Mutations in a minibinder designed against an actinomycete glyoxalase-family protein

The target was an Actinomycetes protein of the glyoxalase/bleomycin resistance protein/dioxygenase superfamily. The site lay across helices, strands and loops, and the binder was a helical miniprotein of 74 residues. All structures and outcomes described here were computed rather than measured, and they may not reflect real binding.

Target sequence: MPGFHHVEVWVEDLAVARVEWGWLLTELGFERTGQWAQGETWSTHDGPYLTLTTSPNLSRREHDRSAPGVNHLAFLGGSRAQVDAVMAAASVHGWRPLYHERYPFAGGPSHYAGWLENSAGFKAEIVADED

Starting binder sequence: MSMAAFFASEGMTEAEGREEYREAHVRTLRRRMERLAASGDFDELGEIDADDYAANLTEEDLEELRALQRRLLR

Co-folded model of the target and the binder:
């Protein structure tokens, strides 16, 4: 069965990343299942896991989602109401809404989603997939 | 989960956790603004709104970030 096994997100500063990503991943149904000095792992029950790490192999310190590579990560957000709740709470947890004037259809008329940017410039998309 | 509940799971008081996050948050935003200016990405730099982060920063932090942004966009 195809799918992601896991994703690694390399971050400059785990203190800020664990607060911002930890909140978002918790709201999306992940649980922290591992933690060590340079990182932590967030897992779903039967799906992929995500690792946050301050890897010693970082080639530069700041994330640039406009460089070749990964522009953003899109997550399954549950119902439209659950997506709305995440989007409404996000700024208190370091995630500013993007494209808000077009919310929730910034990605198209059949695509109910919210888009967020954290303090380090990572972009996350939260897609309704249950209604 | 609230920030308070998250910090408790880390073994911190809410005050300790919020201060550590505030310091890291300011540091991260500052570095990002400086990188955007150095790379010439002034449209993205100009779209950063310090008020979006007000819940977690002091008014002094916000004024410092706004002043930095103005200087970098000069």
């Amino acid at each position: 069965m195809p799918g992601f096994h896991h994703v690694e997100v390399w971050v400059e500063d785990l203190a800020v990343a664990r607060v911002e990503w930890g909140w978002l991943l918790t709201e999306l149904g992940f649980e922290r299942t591992g933690q060590w000095a340079q990182g932590e792992t967030w897992s779903t029950h039967d799906g992929p896991y995500l690792t946050l790490t301050t890897s010693p192999n970082l080639s530069r310190r700041e994330h640039d989602r406009s460089a070749p590579g990964v522009n953003h990560l899109a997550f399954l957000g549950g119902s439209r109401a659950q997506v709305d709740a995440v989007m409404a709470a996000a700024s208190v947890h370091g995630w500013r809404p993007l494209y808000h004037e077009r919310y929730p259809f910034a990605g198209g008329p059949s695509h109910y989603a919210g888009w967020l940017e954290n303090s380090a410039g990572f972009k996350a998309e939260i897609v309704a997939d249950e209604d | 989960m609230s920030m308070a509940a998250f910090f408790a799971s880390e073994g911190m008081t809410e005050a300790e956790g919020r201060e550590e996050y505030r310091e890291a948050h300011v540091r991260t935003l500052r570095r990002r603004m400086e990188r955007l200016a150095a790379s010439g990405d002034f449209d993205e730099l100009g779209e950063i709104d310090a008020d979006d982060y007000a819940a977690n920063l002091t008014e002094e932090d916000l004024e410092e970030l706004r002043a930095l942004q103005r200087r970098l966009l000069r």

Each mutant was built on the current lead, meaning the best design up to that point, and compared with it. Mutations always refer to the binder.

Phe6Ile replaced an aromatic ring in the binder's first helix with a smaller, branched side chain. The starting design had no reliable placement on the target, so no contacts could be assigned to Phe6. Put simply, the mutation was predicted to make the binder stick more tightly, and it was carried forward. Ile6 rested against target Arg18. A compact hydrophobic group may have let the helix settle more easily, although no direct comparison of contacts was possible.

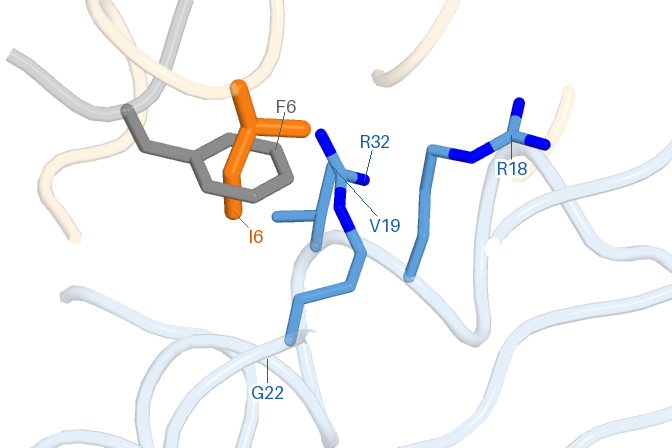
Phe6Ile near target Arg18, Val19, Gly22 and Arg32, with the old side chain in gray, the new one in orange and target residues in blue. The close-ups each come from a single predicted structure, whose polar contacts are dashed; only those that persist from model to model count as bonds in the text.

His25Met, in the second helix, was combined with Glu47Arg, in the third. His25 had only grazed target Val16, Glu20 and Ser119, and Glu47 had made marginal contact with target Arg96. Per the model, the pair probably enhanced recognition of the target greatly, and this mutant became the current lead. Met25 packed against target Ser119, and Arg47 formed a backbone hydrogen bond with target Arg96. Binder Arg32 gained a hydrogen bond to the backbone of target Ser119, while binder Thr28 lost its contact with that serine and binder Tyr53 lost target Arg96 and Glu117. Flexible methionine may have fitted better than histidine, or the charge reversal may have helped reposition the binder, but neither mutation was tested alone.

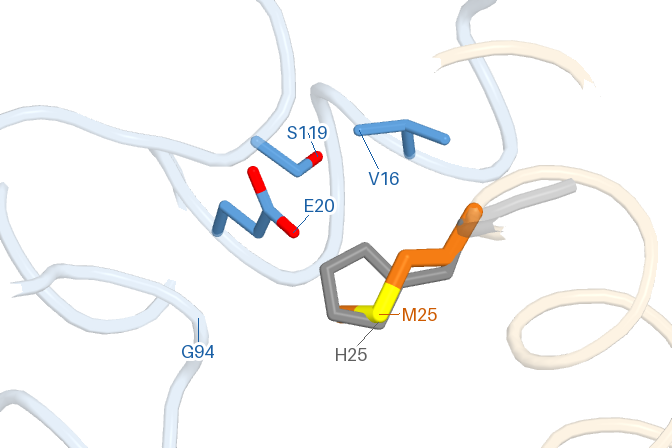
His25Met with target Val16, Glu20, Gly94 and Ser119.

Glu64Ser removed a negative charge from the fourth helix, at a position with no persistent target contact. Relative to the current lead, the predicted interaction was neither stronger nor weaker, and the mutation was not kept. Ser64 also stayed clear of the target, which probably explained why its chemistry mattered so little.

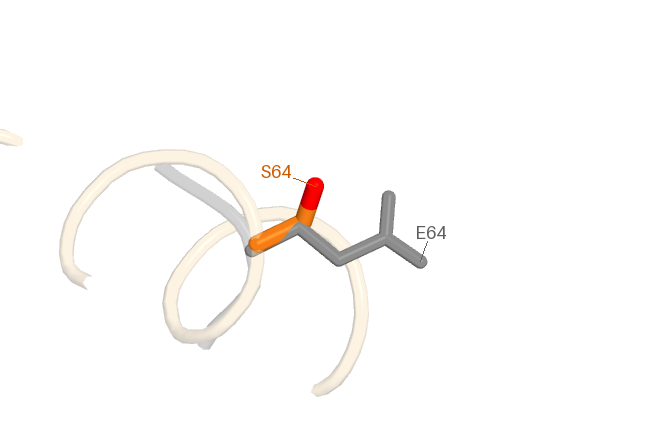
Glu64Ser, with no target residue close enough to be drawn.

Arg31Gln neutralized a residue in the second helix. Arg31 had formed a salt bridge with target Glu12 and packed against target Glu62, while lying close to the like charge of target Arg61. Incorporating the mutation was expected to reduce affinity, so arginine was retained. Gln31 only brushed target Glu12. The attraction of a long, positive side chain to these acidic residues apparently outweighed any repulsion from the nearby arginine.

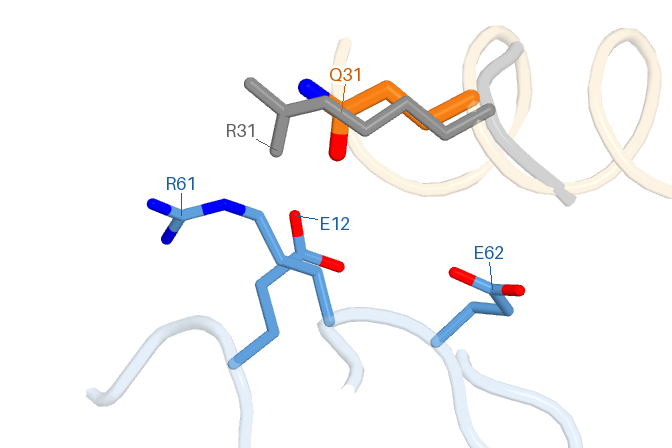
Arg31Gln with target Glu12, Arg61 and Glu62.

Glu10Tyr exchanged an acid for an aromatic residue in the first helix. Glu10 had packed and formed a salt bridge with target Arg18 and hydrogen bonded to target Gln35, and it sat near the negative charge of target Glu40. In simple terms, the modelled binder held the target more tightly, and the mutant became the current lead. Tyr10 packed against target Arg18, Arg32, Gln35 and Glu40, with hydrogen bonds to that Arg32 and Glu40. Binder Ile6 shifted from target Arg18 to Trp23, and binder Met1 moved away from target Arg32 toward Thr26 and Glu27. A neutral side chain capable of hydrogen bonding probably suited this patch of mixed charge, keeping polar contacts without repelling the glutamate.

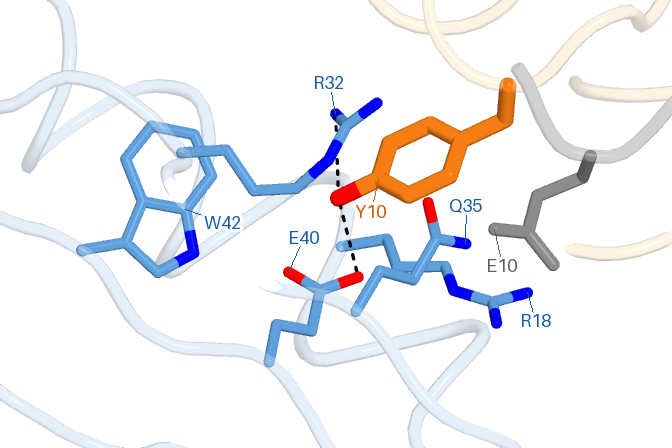
Glu10Tyr with target Arg18, Arg32, Gln35, Glu40 and Trp42.

Tyr10Trp enlarged the same side chain, which as tyrosine had reached across target Arg18, Arg32, Gln35 and Glu40. According to the model, the mutation probably impaired recognition, and tyrosine was kept. Trp10 still lay against target Arg18 and Arg32, but it made no hydrogen bonds and no longer reached Gln35 or Glu40. Extra aromatic surface seemed a poor substitute for a well-placed polar group.

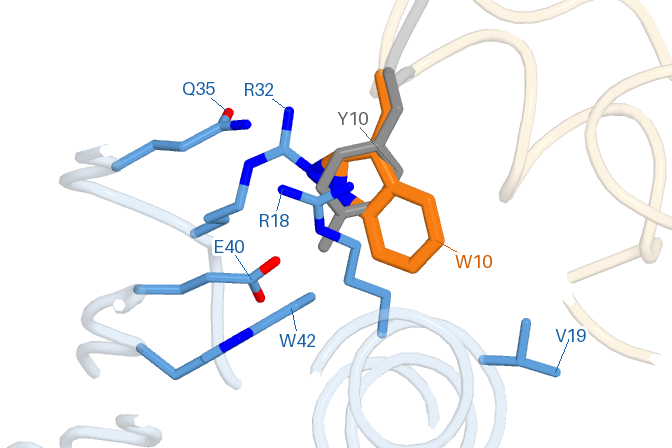
Tyr10Trp with target Arg18, Val19, Arg32, Gln35, Glu40 and Trp42.

Ala24Leu added bulk to the second helix, where alanine had lightly touched target Asp13, Ala15 and Val16. Compared with the current lead, the computed interaction was far weaker, and the mutation was discarded. Leu24 packed against target Val16, and new contacts appeared elsewhere, including a salt bridge from binder Glu44 to target Arg65. However, binder Glu20 lost target Ala15 and binder Arg31 lost target Glu62. The helix probably passed too close to the target here to accommodate leucine without shifting.

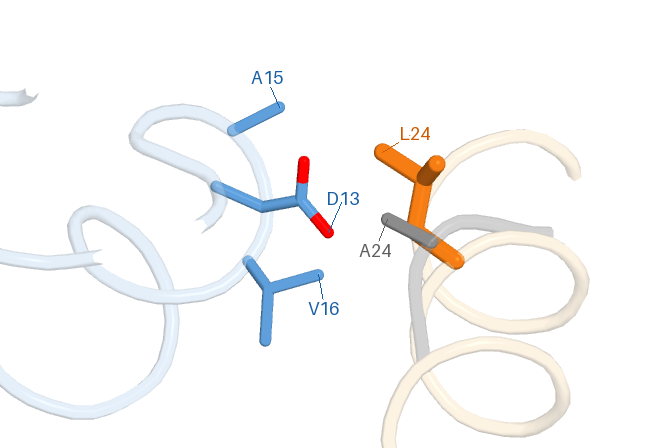
Ala24Leu with target Asp13, Ala15 and Val16.

Tyr10Gln was paired with Thr28Val, in the second helix. Tyr10 had packed and hydrogen bonded in the target patch around Arg32 and Glu40, and Thr28 had rested on target Ala120. Incorporating both was not expected to alter affinity appreciably, and neither was carried forward. Gln10 packed and hydrogen bonded with target Arg18, while Val28 touched target Asp13, Val16 and Ala120. Binder Ile6 returned from target Trp23 to Arg18, and binder Ser9 lost its backbone hydrogen bond with target Arg32. Glutamine may have served as another neutral hydrogen-bonding residue, although this mutant alone could not exclude compensation by the valine.

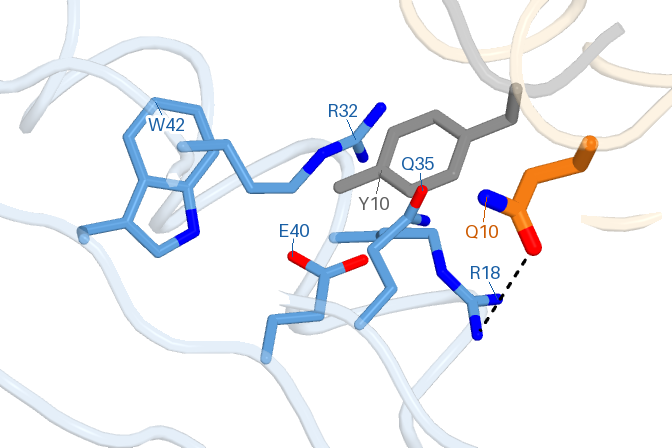
Tyr10Gln with target Arg18, Arg32, Gln35, Glu40 and Trp42.

Tyr21Leu altered a residue of the second helix that had packed against target Val16, Val19 and Glu20 and hydrogen bonded to that glutamate. Put simply, the binder was predicted to stick much less tightly, and the current lead was unchanged. Leu21 kept the valine contacts but lost target Glu20. Farther along the helix, binder Met25 lost target Ser119, Arg31 lost target Glu62, and Arg35 lost its salt bridge with target Asp64. Hydrophobic contact alone appeared insufficient, suggesting that tyrosine's reach and hydroxyl helped position the whole helix.

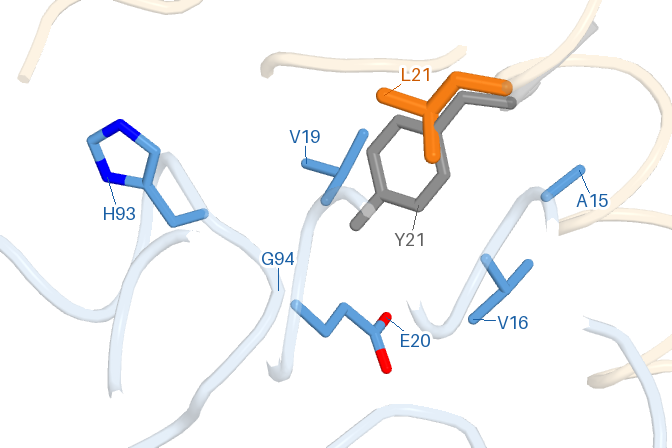
Tyr21Leu with target Ala15, Val16, Val19, Glu20, His93 and Gly94.

Ala24Pro placed a cyclic residue in the second helix, at the alanine that skimmed target Asp13, Ala15 and Val16. Per the model, it probably impaired recognition, and alanine was retained. Pro24 made the same faint contacts, but binder Glu20 lost target Ala15. Binder Arg32 lost its hydrogen bond to the backbone of target Ser119 and came near the like charge of target Arg96. Proline cannot donate a backbone hydrogen bond, so distortion of the helix was a plausible cause.

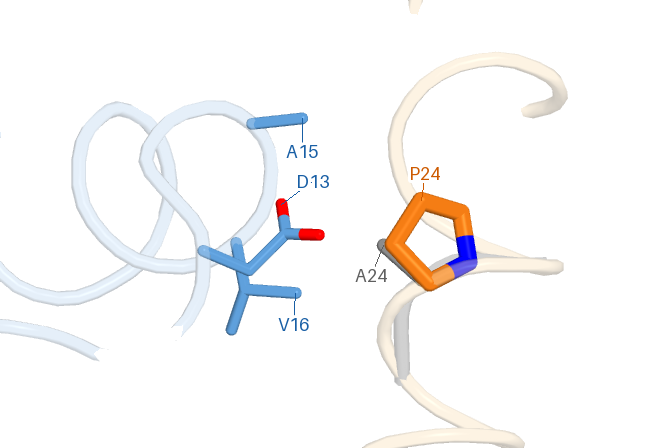
Ala24Pro with target Asp13, Ala15 and Val16.

Arg31Asp was combined with Tyr53Arg, in a binder loop. Arg31 had formed a salt bridge with target Glu12 and lain against target Arg61 and Glu62, while Tyr53 had packed against target Gly94 and Ser119. Relative to the current lead, the predicted interaction was much weaker, and both mutations were dropped. Asp31 made no lasting target contact. Arg53 stayed against target Ser119 and hydrogen bonded to the backbone of target Gly94 and Asn118, while binder Ile6, Thr28 and Leu29 lost their previous partners. An acid facing target glutamates was a likely liability, consistent with Arg31Gln, but the contribution of Tyr53Arg could not be separated.

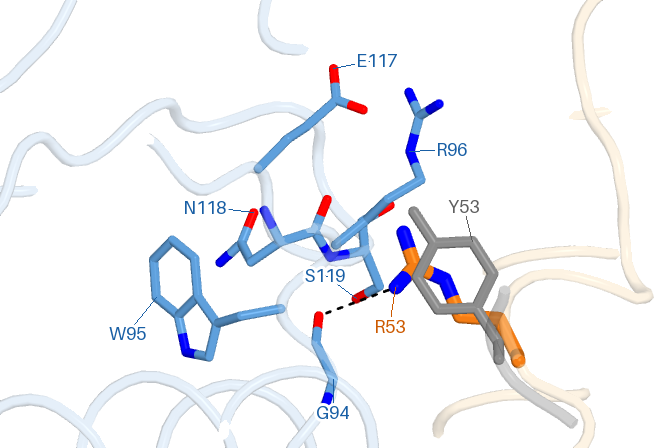
Tyr53Arg with target Gly94, Trp95, Arg96, Glu117, Asn118 and Ser119.

Arg27Ala shortened a side chain in the second helix that had formed a salt bridge with target Asp13. Incorporating it was expected to leave affinity about the same, and the current lead stood. Ala27 had no stable contact with the target. The salt bridge therefore seemed dispensable, perhaps because water competed for it, though the contacts did not explain why it mattered less than the one at position 31.

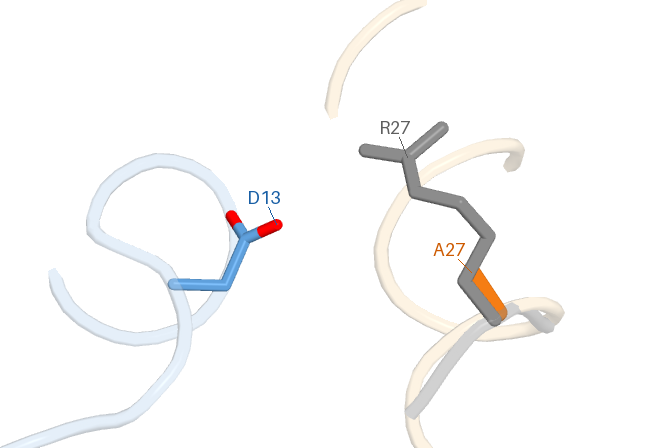
Arg27Ala with target Asp13.

Ile6Trp introduced a large ring into the first helix, where isoleucine had packed against target Trp23. In plain terms, the modelled binder held the target less tightly, and isoleucine was kept. Trp6 lay against target Gly22 instead. Binder Met1 lost target Thr26 and Glu27, and binder Met3 lost target Val19. Together with the result for phenylalanine, this suggested that aromatic bulk here displaced the start of the helix.

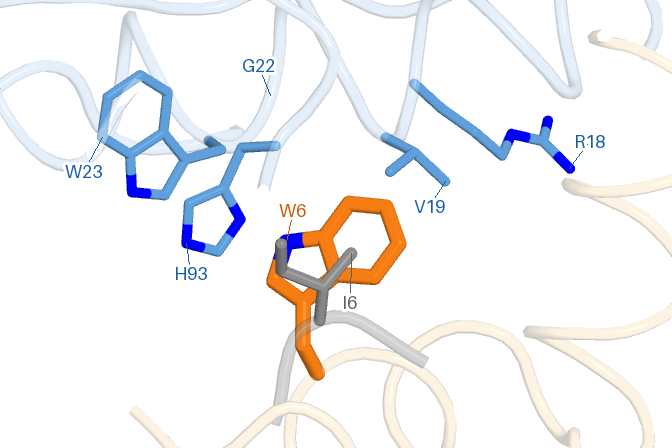
Ile6Trp with target Arg18, Val19, Gly22, Trp23 and His93.

Tyr21His put a smaller, more polar ring in place of the tyrosine that spanned target Val16, Val19 and Glu20. The model indicated that this probably impaired recognition severely, and the mutation was discarded. His21 retained packing against target Val19 and Glu20, and the hydrogen bond to that glutamate, but lost target Val16. Binder Met1 and Ile6 also lost their target contacts. Leucine and histidine each reproduced only part of tyrosine's role, implying that the position needed broad packing and a hydrogen bond together.

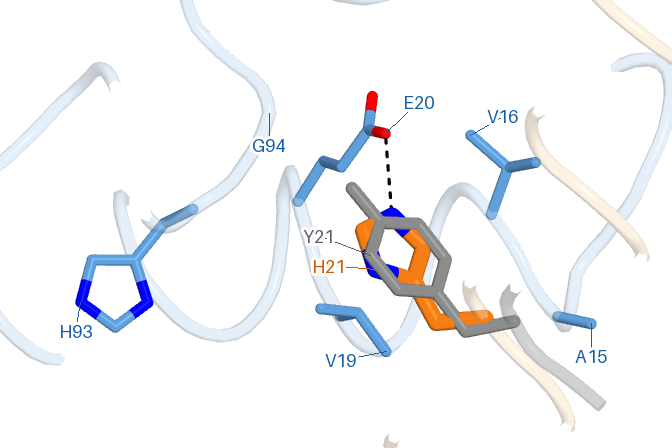
Tyr21His with target Ala15, Val16, Val19, Glu20, His93 and Gly94.

Thr28Val was then made alone, replacing a hydroxyl with a methyl group on the residue that rested on target Ala120. Compared with the current lead, the computed interaction was essentially unchanged, and threonine stayed. Val28 touched target Glu12 and Val16 as well as Ala120. A small, branched side chain apparently sufficed regardless of polarity. The result also supported the inference that glutamine had been tolerated at position 10 without help from valine.

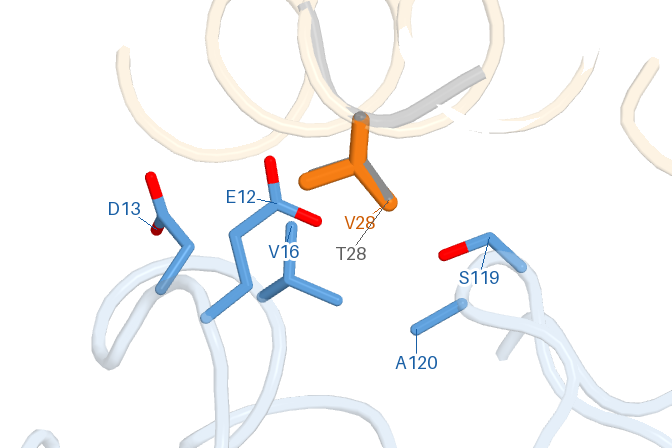
Thr28Val with target Glu12, Asp13, Val16, Ser119 and Ala120.

Phe7Asp substituted a short acid for a ring in the first helix that had packed against target Val19. Incorporating the mutation was expected to reduce affinity, and it was not retained. Asp7 made no persistent target contact. Binder Met1 lost target Thr26 and Glu27, and binder Met3 lost target His93, although binder Glu20 gained a salt bridge with target Arg18. A carboxylate was probably unable to replace the hydrophobic cover over the valine.

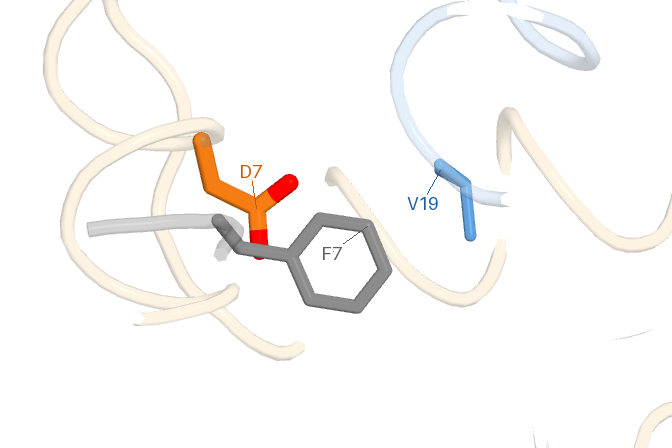
Phe7Asp with target Val19.

Leu29Arg introduced a positive charge into the second helix, where leucine had packed against target Ser119. Put simply, the binder was predicted to stick less tightly, and leucine was kept. Arg29 did not engage the target consistently. Binder Thr28 moved from target Ala120 toward Glu12 and Asp13, and binder Arg31 lost its salt bridge with target Glu12. Leucine's nonpolar packing may have held this part of the helix in place.

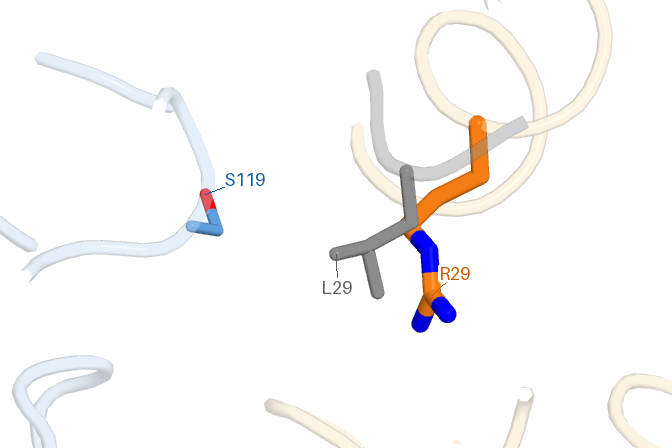
Leu29Arg with target Ser119.

The best design overall carried Phe6Ile, Glu10Tyr, His25Met and Glu47Arg. It was predicted to bind far better than the starting design, and its interface was modelled with confidence.

Final binder sequence: MSMAAIFASYGMTEAEGREEYREAMVRTLRRRMERLAASGDFDELGRIDADDYAANLTEEDLEELRALQRRLLR

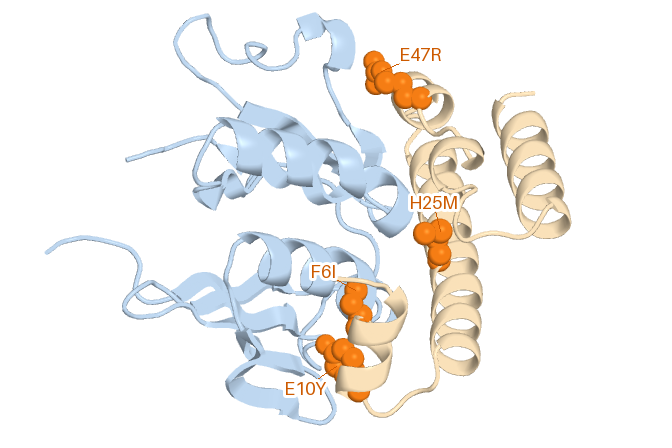
The final complex, with the target in pale blue, the binder in pale orange and side chains that differ from the start as orange spheres.

The predictions favored a binder whose first two helices lay closely against the target surface around Val16, Val19 and Trp23. The binder positions most sensitive to single mutations were 21, where tyrosine covered the target valines and hydrogen bonded to target Glu20, and 24, where a small, helix-compatible alanine was preferred. The first helix did best with a compact aliphatic residue at position 6, a hydrophobic ring at 7, and tyrosine, or probably glutamine, at 10, facing the target's mixed charges. The second helix favored leucine at 29 against target Ser119 and arginine at 31 toward target Glu12 and Glu62. Met25 and Arg47 were supported only as a pair. Binder Arg32, Arg35 and Asp52 formed salt bridges with target Glu117, Asp64 and Arg96, respectively, but were not varied, while positions 27, 28 and 64 tolerated the substitutions tried. The predictions argued against aromatic bulk at binder position 6, tryptophan or glutamate at 10, smaller replacements for Tyr21, leucine or proline at 24, charged residues at 7 and 29, and loss of the positive charge at 31.